The target was the catalytic subunit of molybdopterin synthase from Crustacea.

Target sequence: MAGDEETGGITHIELTFSELSVSEATKIVSSAKCGAISLFVGTTRDVFENKTVVSLEYEAYEVMAQKEMKKLADEVRKQFPVENILIIHRLGNVKVCEASIIVGVSSVHRAEAMAATTFIMDRIKARVPVWKKEVYSDGTKNWKENKECNWRTQ

Starting minibinder sequence: DRFRAVRIEAASADARIEERRDDDGRPFLAATLAPGGAVTFRLGKWRVRAERLADGSLRQEATSLDDPSRAHSMIEPPDDDADYVPIYPPPAR

The two are predicted to dock like this:
Amino acid sequence: MAGDEETGGITHIELTFSELSVSEATKIVSSAKCGAISLFVGTTRDVFENKTVVSLEYEAYEVMAQKEMKKLADEVRKQFPVENILIIHRLGNVKVCEASIIVGVSSVHRAEAMAATTFIMDRIKARVPVWKKEVYSDGTKNWKENKECNWRTQ
Amino acid sequence: DRFRAVRIEAASADARIEERRDDDGRPFLAATLAPGGAVTFRLGKWRVRAERLADGSLRQEATSLDDPSRAHSMIEPPDDDADYVPIYPPPAR
């Protein structure tokens, strides 16, 4: 299999407590060689019809998480002809509607980037030790807010 | 204490745990393990057992305390540049 002499596009793996930026992610994966960027942005949403969640708390075993995400990126490169790959996961408190993960892939044509993004997202939860849990206000606040929001006016 | 969120639960007798900083100045605990050595630690809701195998490989097993059916495992060949397992606490809020 003949490879490009200039192989080794950017692979950006990051775990951060900072807010995620789609514009920064787009800049990282952009390439003059590529006509397509595929982005998946995972956001915090309500997990119940009756809202009891104000945020998600993300914790990771960072050392293993980084290595597993790197392995996923390597698998993508073996399977899809893509240029740049980015996986950024936010840790700590992620409020409703804020982004918890961005996966970005650039390629010459869109089909490869979209397939690669899907490949990563289908596997990341099972392989990468990132855990999330629902966070409420303090015990007293959460209890009071749940009562007020519980089954709001049925 | 920047290591409040890290709890060493068990360590083999020859394990050596030292505070260090990486190139970016981020503090971590370096757990040096000889072959056959192991350390078990908590990082928040994760329990991790790291074991240096007889051939120098590093096996790590991470289990979520909130969902123990979720376990993650990997084995890595010996790393000539590092004979320790880095343990990073989360940043203070």
């Amino acid at each position: 299999m003949a490879g490009d002499e200039e192989t080794g596009g950017i692979t950006h793996i990051e775990l951060t407590f900072s807010e995620l930026s789609v514009s920064e992610a787009t800049k990282i994966v952009s390439s003059a060689k590529c006509g397509a960027i595929s982005l998946f942005v995972g956001t915090t949403r309500d997990v119940f019809e009756n809202k009891t969640v104000v945020s998600l708390e993300y914790e990771a075993y960072e050392v293993m998480a980084q290595k597993e995400m790197k392995k996923l990126a390597d698998e993508v490169r073996k399977q899809f002809p893509v240029e740049n790959i980015l996986i950024i996961h936010r840790l700590g408190n992620v409020k409703v509607c804020e982004a918890s993960i961005i996966v970005g892939v650039s390629s010459v044509h869109r089909a490869e980037a979209m397939a690669a993004t899907t490949f990563i997202m289908d596997r990341i939860k099972a392989r990468v030790p990132v855990w999330k849990k629902e966070v409420y206000s303090d015990g007293t606040k959460n209890w009071k807010e749940n009562k007020e929001c519980n089954w709001r006016t049925q | 204490d920047r290591f409040r969120a890290v709890r060493i639960e068990a360590a083999s007798a020859d394990a050596r745990i030292e505070e260090r900083r990486d190139d970016d100045g981020r503090p971590f605990l370096a757990a040096t393990l000889a072959p056959g050595g192991a350390v078990t630690f908590r990082l928040g809701k994760w329990r991790v057992r790291a074991e240096r195998l007889a051939d120098g490989s590093l096996r790590q097993e991470a289990t979520s305390l909130d969902d123990p059916s979720r376990a993650h495992s990997m084995i890595e060949p010996p790393d000539d540049d590092a004979d320790y397992v880095p343990i990073y606490p989360p940043p203070a809020r």

All structures and changes in binding described here were computed, and none was observed experimentally.

## M74A/E76K

The first mutant altered the seventh strand of the binder, where M74 lay against the target's helical residues M64, K67 and E68, and E76 formed a salt bridge with K67. In the M74A/E76K variant, predicted recognition of the target was far poorer than in the starting design, which remained the current lead. No reliable bound structure emerged. Alanine removes most of the methionine's packing surface and lysine would face a like charge, so either mutation could have been responsible.

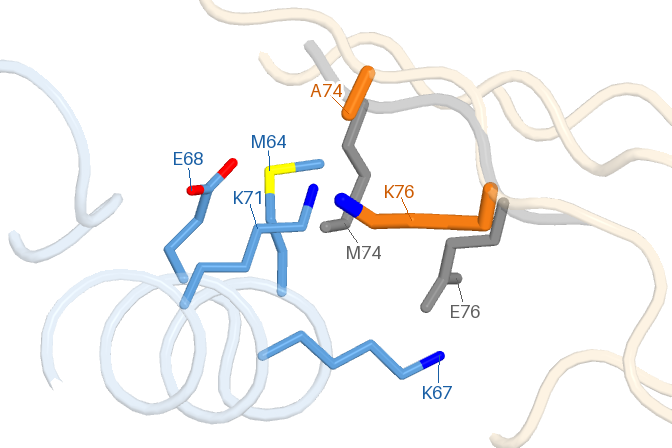
M74A/E76K overlaid on the earlier pose, with old side chains in gray, new ones in orange and target M64, K67, E68 and K71 in blue. Throughout, dashed lines are the polar contacts of just the one model drawn; the text follows the consensus of the predictions, so the two can differ.

## R70H/M74E

Binder R70, in a loop, rested on target W131, while M74 met the helix bearing M64, K67 and E68. Introducing R70H/M74E was predicted to lower binding sharply. The binder could not be placed with confidence. Glutamate may have been ill suited to a partly nonpolar site beside target E68, although this pair did not separate the two effects.

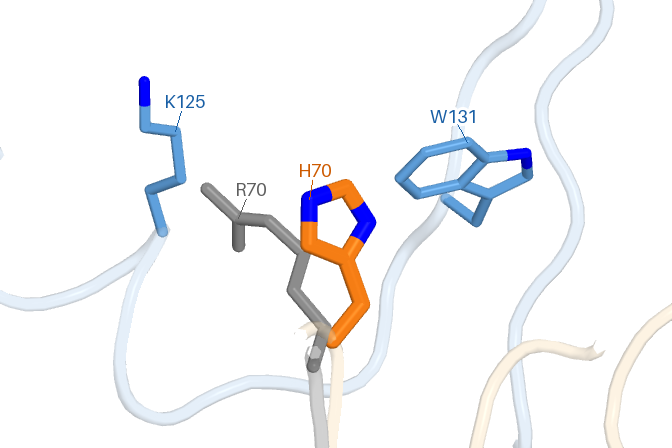
R70H superimposed on the earlier pose, beside target K125 and W131.

## E76R

E76R reversed the charge of the binder glutamate that lay along target K67 and paired with its amino group. In the computational screen, this mutation was predicted to weaken binding greatly. The resulting orientation was uncertain, but replacing an attraction to K67 with a repulsion offered a simple explanation.

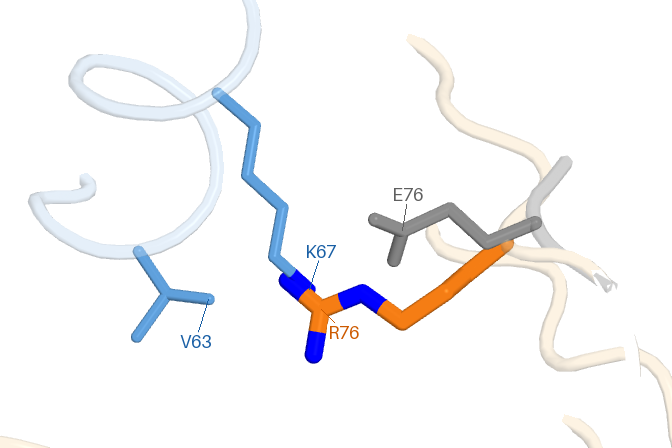
E76R placed on the earlier pose, near target V63 and K67.

## H72Y

On the seventh strand, binder H72 touched both M64 in the target's helix and P129 in a target loop. H72Y probably impaired binding, according to the prediction. No dependable contacts could be assigned. The larger tyrosine ring may have fitted poorly between these residues, and it would not reproduce the hydrogen-bonding geometry of histidine.

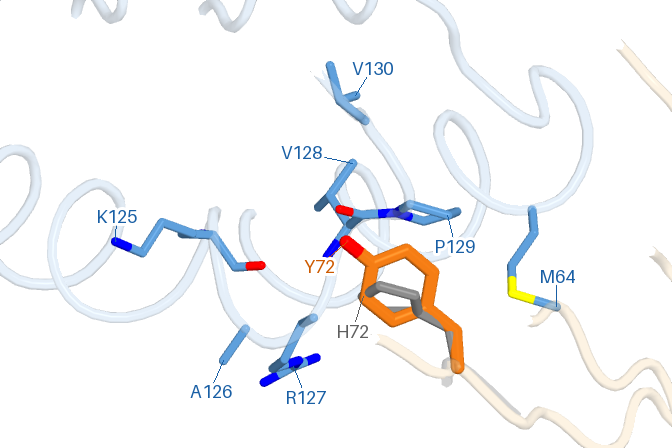
H72Y overlaid on the earlier pose, with target M64 and K125 through V130.

## E61Q

Binder E61, on the sixth strand, only grazed target M64. In the E61Q variant, computed recognition was about equal to that of the current lead, and the mutation was not retained. Glutamine made the same marginal contact, suggesting that the charge at this position mattered little.

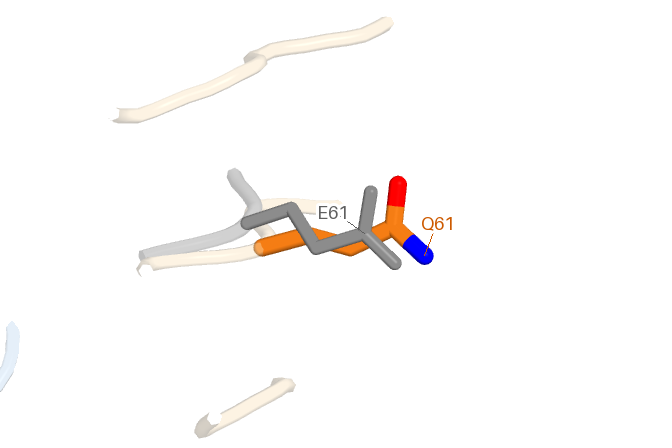
E61Q, with no target residue near enough to be drawn.

## Q60V

The neighboring binder residue, Q60, formed a hydrogen bond with Y61 in a target loop. Introducing Q60V lowered predicted binding. Valine still lay against the tyrosine, but its side chain cannot form hydrogen bonds, and the nonpolar contact apparently did not make up for the longer, polar glutamine.

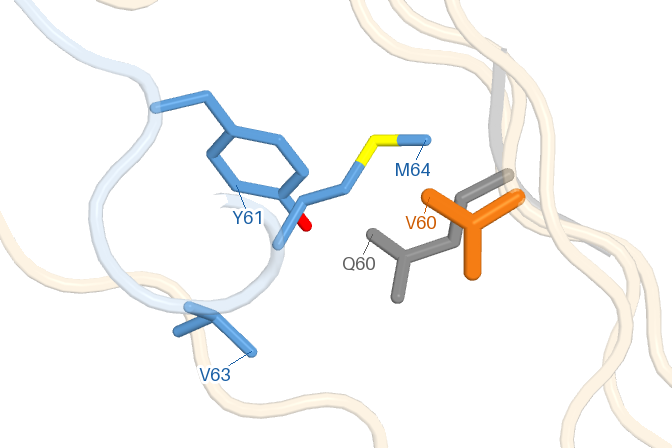
Q60V beside target Y61, V63 and M64.

## D67G/R70W

The binder loop residues D67 and R70 both leaned on W131, a strand residue of the target. D67G/R70W was predicted to weaken binding severely. The modelled complex was too uncertain to interpret. Glycine could have loosened the loop, or the rigid bulk of a new tryptophan could have been hard to accommodate beside W131.

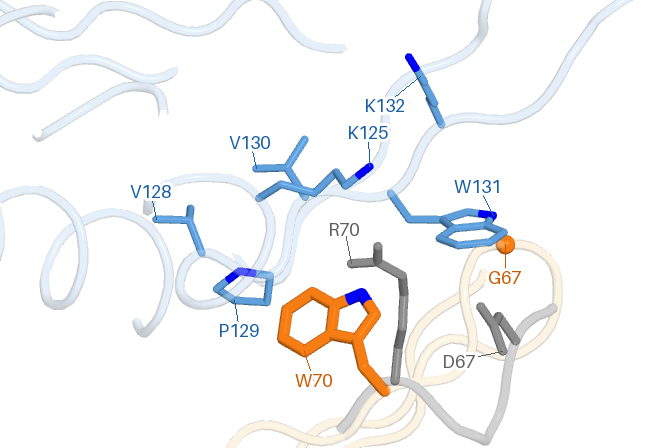
D67G/R70W superimposed on the earlier pose, with target residues including P129, W131 and K132.

## P90M/P91W

Near the binder's C terminus, P91 lay against target F17, whereas P90 had no persistent partner. Judging by the computation, P90M/P91W probably impaired binding to a large degree. No clear binding mode was found. Because proline restricts the backbone, replacing both may have made the tail more flexible, though crowding of F17 by tryptophan was also possible.

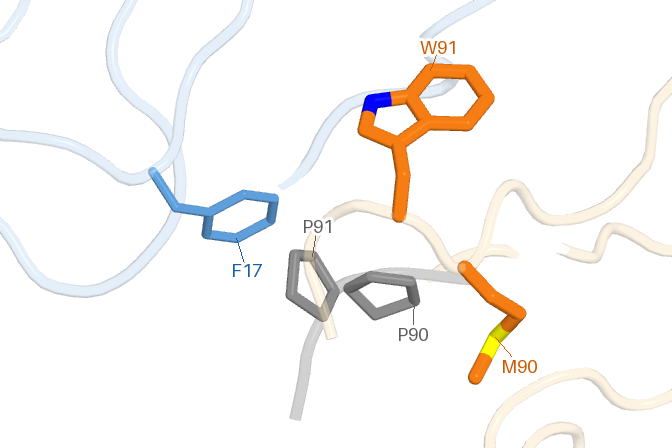
P90M/P91W placed on the earlier pose, next to target F17.

## D67V/R70Q

This mutant put valine and glutamine in place of the charged binder loop residues resting on target W131. In the D67V/R70Q variant, predicted recognition was much poorer than in the current lead. Without a trustworthy structure, the cause remained open. Both this mutant and D67G/R70W removed an aspartate, a residue that often stabilizes turns, but D67 was never changed alone.

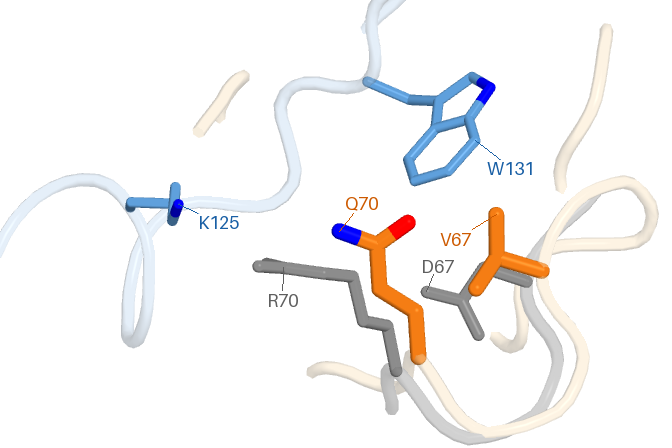
D67V/R70Q overlaid on the earlier pose, near target K125 and W131.

## M74E

Here binder M74, which spanned target M64, K67 and E68, was replaced with R70 left intact. Introducing M74E was predicted to lower binding substantially. The binder's placement was again unresolved. This mutation alone was thus sufficient for a large loss like that of R70H/M74E, plausibly because it exchanged hydrophobic packing for a carboxylate close to target E68.

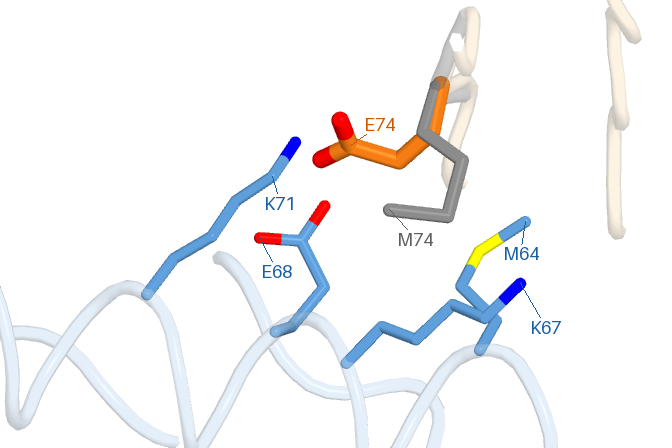
M74E superimposed on the earlier pose, with target M64, K67, E68 and K71.

## H72W

H72W placed the largest aromatic side chain where the binder's histidine had touched target M64 and P129. In the screen, it was predicted to weaken binding markedly. Although no reliable complex was obtained, the loss was greater than with tyrosine, a trend consistent with limited room at this position.

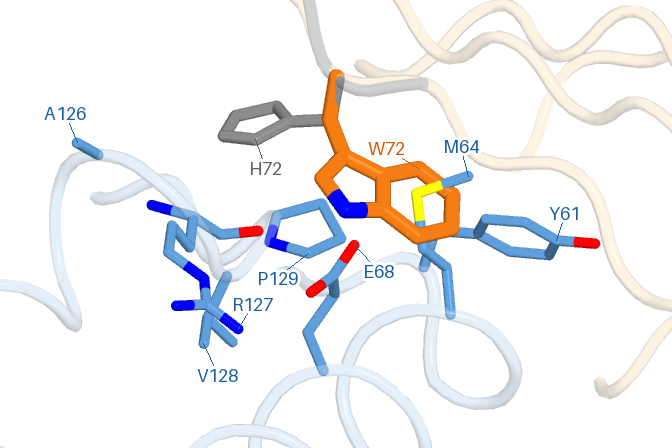
H72W placed on the earlier pose, among target residues including Y61, M64, E68 and P129.

## R70M/A71S

Binder R70 lay on target W131, while the adjacent A71, on the seventh strand, made no lasting contact. By the prediction, R70M/A71S probably improved binding greatly, and this mutant became the current lead.

M70 now touched target E59 and W151 as well as W131, while S71 only brushed W131. The binder also shifted, bringing its H72 against target E68 and its R93 against target F17. A flexible, uncharged methionine plausibly suited the tryptophan surfaces better than arginine had. The contacts pointed toward M70, but the gain could be assigned only to the pair, and both mutations were carried forward.

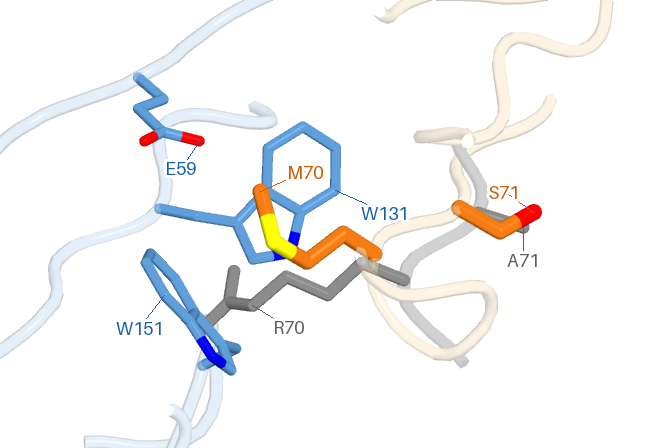
R70M/A71S with target E59, W131 and W151, the previous binder being overlaid on the new pose.

## E76D

E76D shortened the acidic binder side chain that lay along target K67 and formed a salt bridge with it. In this variant, modelled recognition roughly matched that of the current lead, so E76 was kept. Aspartate lost the packing against K67 but formed salt bridges with both K67 and K71 of the target, and binder M74 also reached K71. Taken with E76R, this suggested that negative charge mattered more than length.

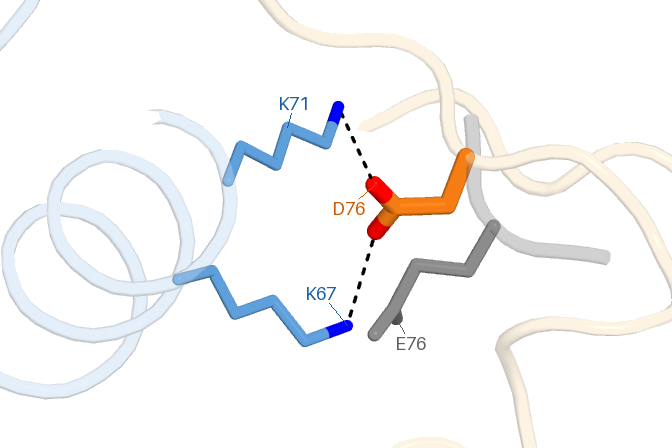
E76D beside target K67 and K71.

## M74D

In the current lead, binder M74 still covered target M64, K67 and E68. Introducing M74D was predicted to lower binding steeply. Aspartate formed a salt bridge with target K71, and binder M70 gained contact with target W143, but the packing at position 74 disappeared and the new carboxylate sat near target E68. The added ion pair apparently could not offset the lost nonpolar contact and the repulsion, in keeping with M74E.

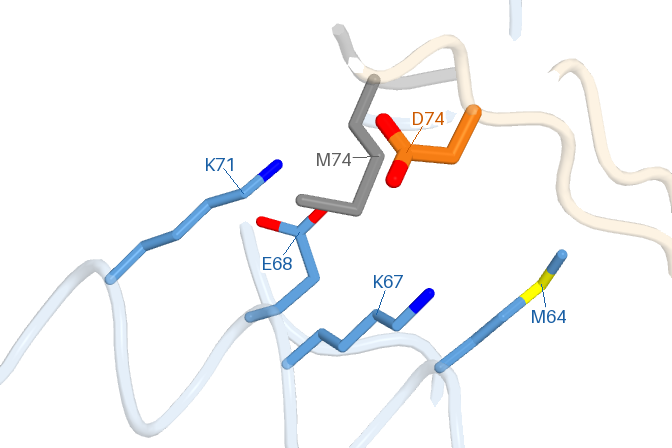
M74D with target M64, K67, E68 and K71.

## L43H

Binder L43, on the fourth strand, was among the side chains surrounding target Y61. L43H was predicted to strengthen binding, and it joined R70M/A71S in the current lead. Histidine lay against the same tyrosine, so the contacts alone did not explain the gain. Its flat, polar ring may have complemented the aromatic side chain better than branched leucine did.

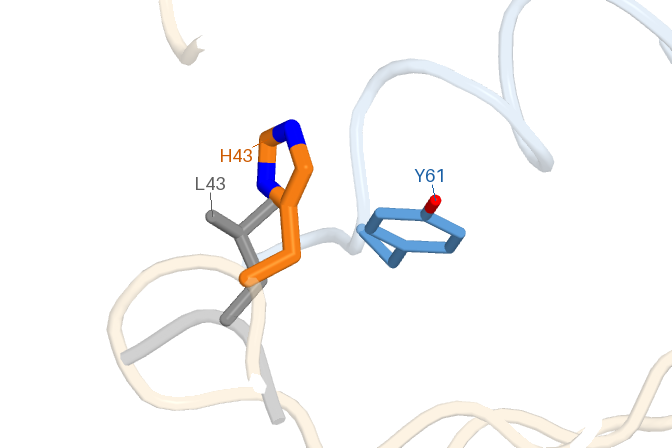
L43H next to target Y61.

## S71T

Binder S71 made only glancing contact with target W131 and R152. S71T probably made little difference to computed binding, and serine was retained. Threonine also just skimmed W131, suggesting that its extra methyl group found little to engage at the edge of the interface.

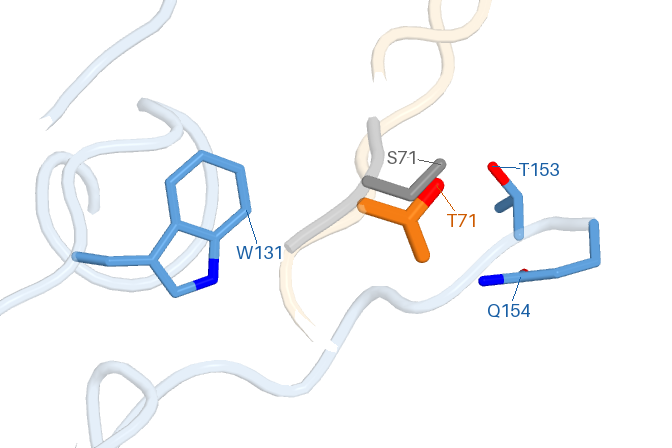
S71T near target W131, T153 and Q154.

## Q60M/M70R

In the current lead, binder Q60 no longer bonded to target Y61 and only brushed M64 and K67, while binder M70 lay against target E59, W131 and W143. In the Q60M/M70R variant, predicted recognition was poorer than in the current lead, and neither mutation was kept.

M60 remained peripheral. The restored arginine touched both tryptophans and formed a salt bridge with target E59. The result was consistent with a preference for methionine at position 70, perhaps because partly burying a charge cost more than the salt bridge returned, although a contribution from Q60M could not be excluded.

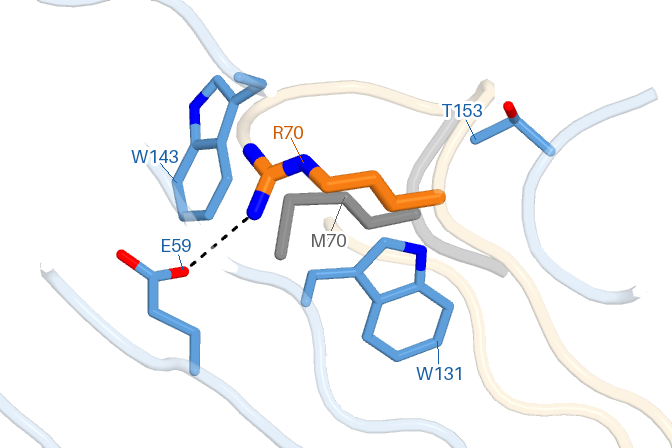
M70R with target E59, W131, W143 and T153.

## The final design and the target's preferences

The best design carried L43H/R70M/A71S. It was predicted to bind far better than the starting design, and its interface was modelled with confidence.

Final sequence: DRFRAVRIEAASADARIEERRDDDGRPFLAATLAPGGAVTFRHGKWRVRAERLADGSLRQEATSLDDPSMSHSMIEPPDDDADYVPIYPPPAR

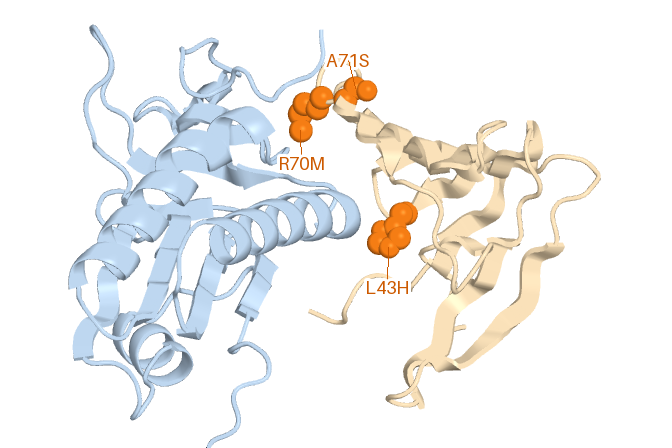
The final complex, with the target in pale blue, the binder in pale orange and side chains that differ from the start as orange spheres.

The predictions favored a binder that surrounded target Y61 with H43, W46, V48 and A62, with histidine preferred to leucine at position 43. Binder W46 also reached target E59 and W131 and formed a hydrogen bond with the backbone of target A60. Nearby, binder K45 paired with target E59, while elsewhere binder S69 bonded to target R152 and binder R93 rested on target F17. Of these binder positions only 43 was varied, so the roles of the others were inferred from the structure alone.

Along the target's helix, the predictions favored a long nonpolar side chain, methionine, at binder position 74, and either acidic residue at 76, facing target K67. Position 72 was best served by the compact histidine, which in the final design touched target M64, P129 and W131 and formed a hydrogen bond with E68. Against target W131 and W143, the favored combination was methionine at 70 with serine or threonine at 71.

The changes to avoid, on the same computed evidence, were an acid at binder position 74, a positive charge at 76, larger rings at 72 and, at least in the starting pose, valine at 60. Replacing D67 or the prolines at 90 and 91 also appeared risky, although these were altered only in double mutants. New salt bridges did not ensure better predicted binding when they came at the expense of a well-packed methionine.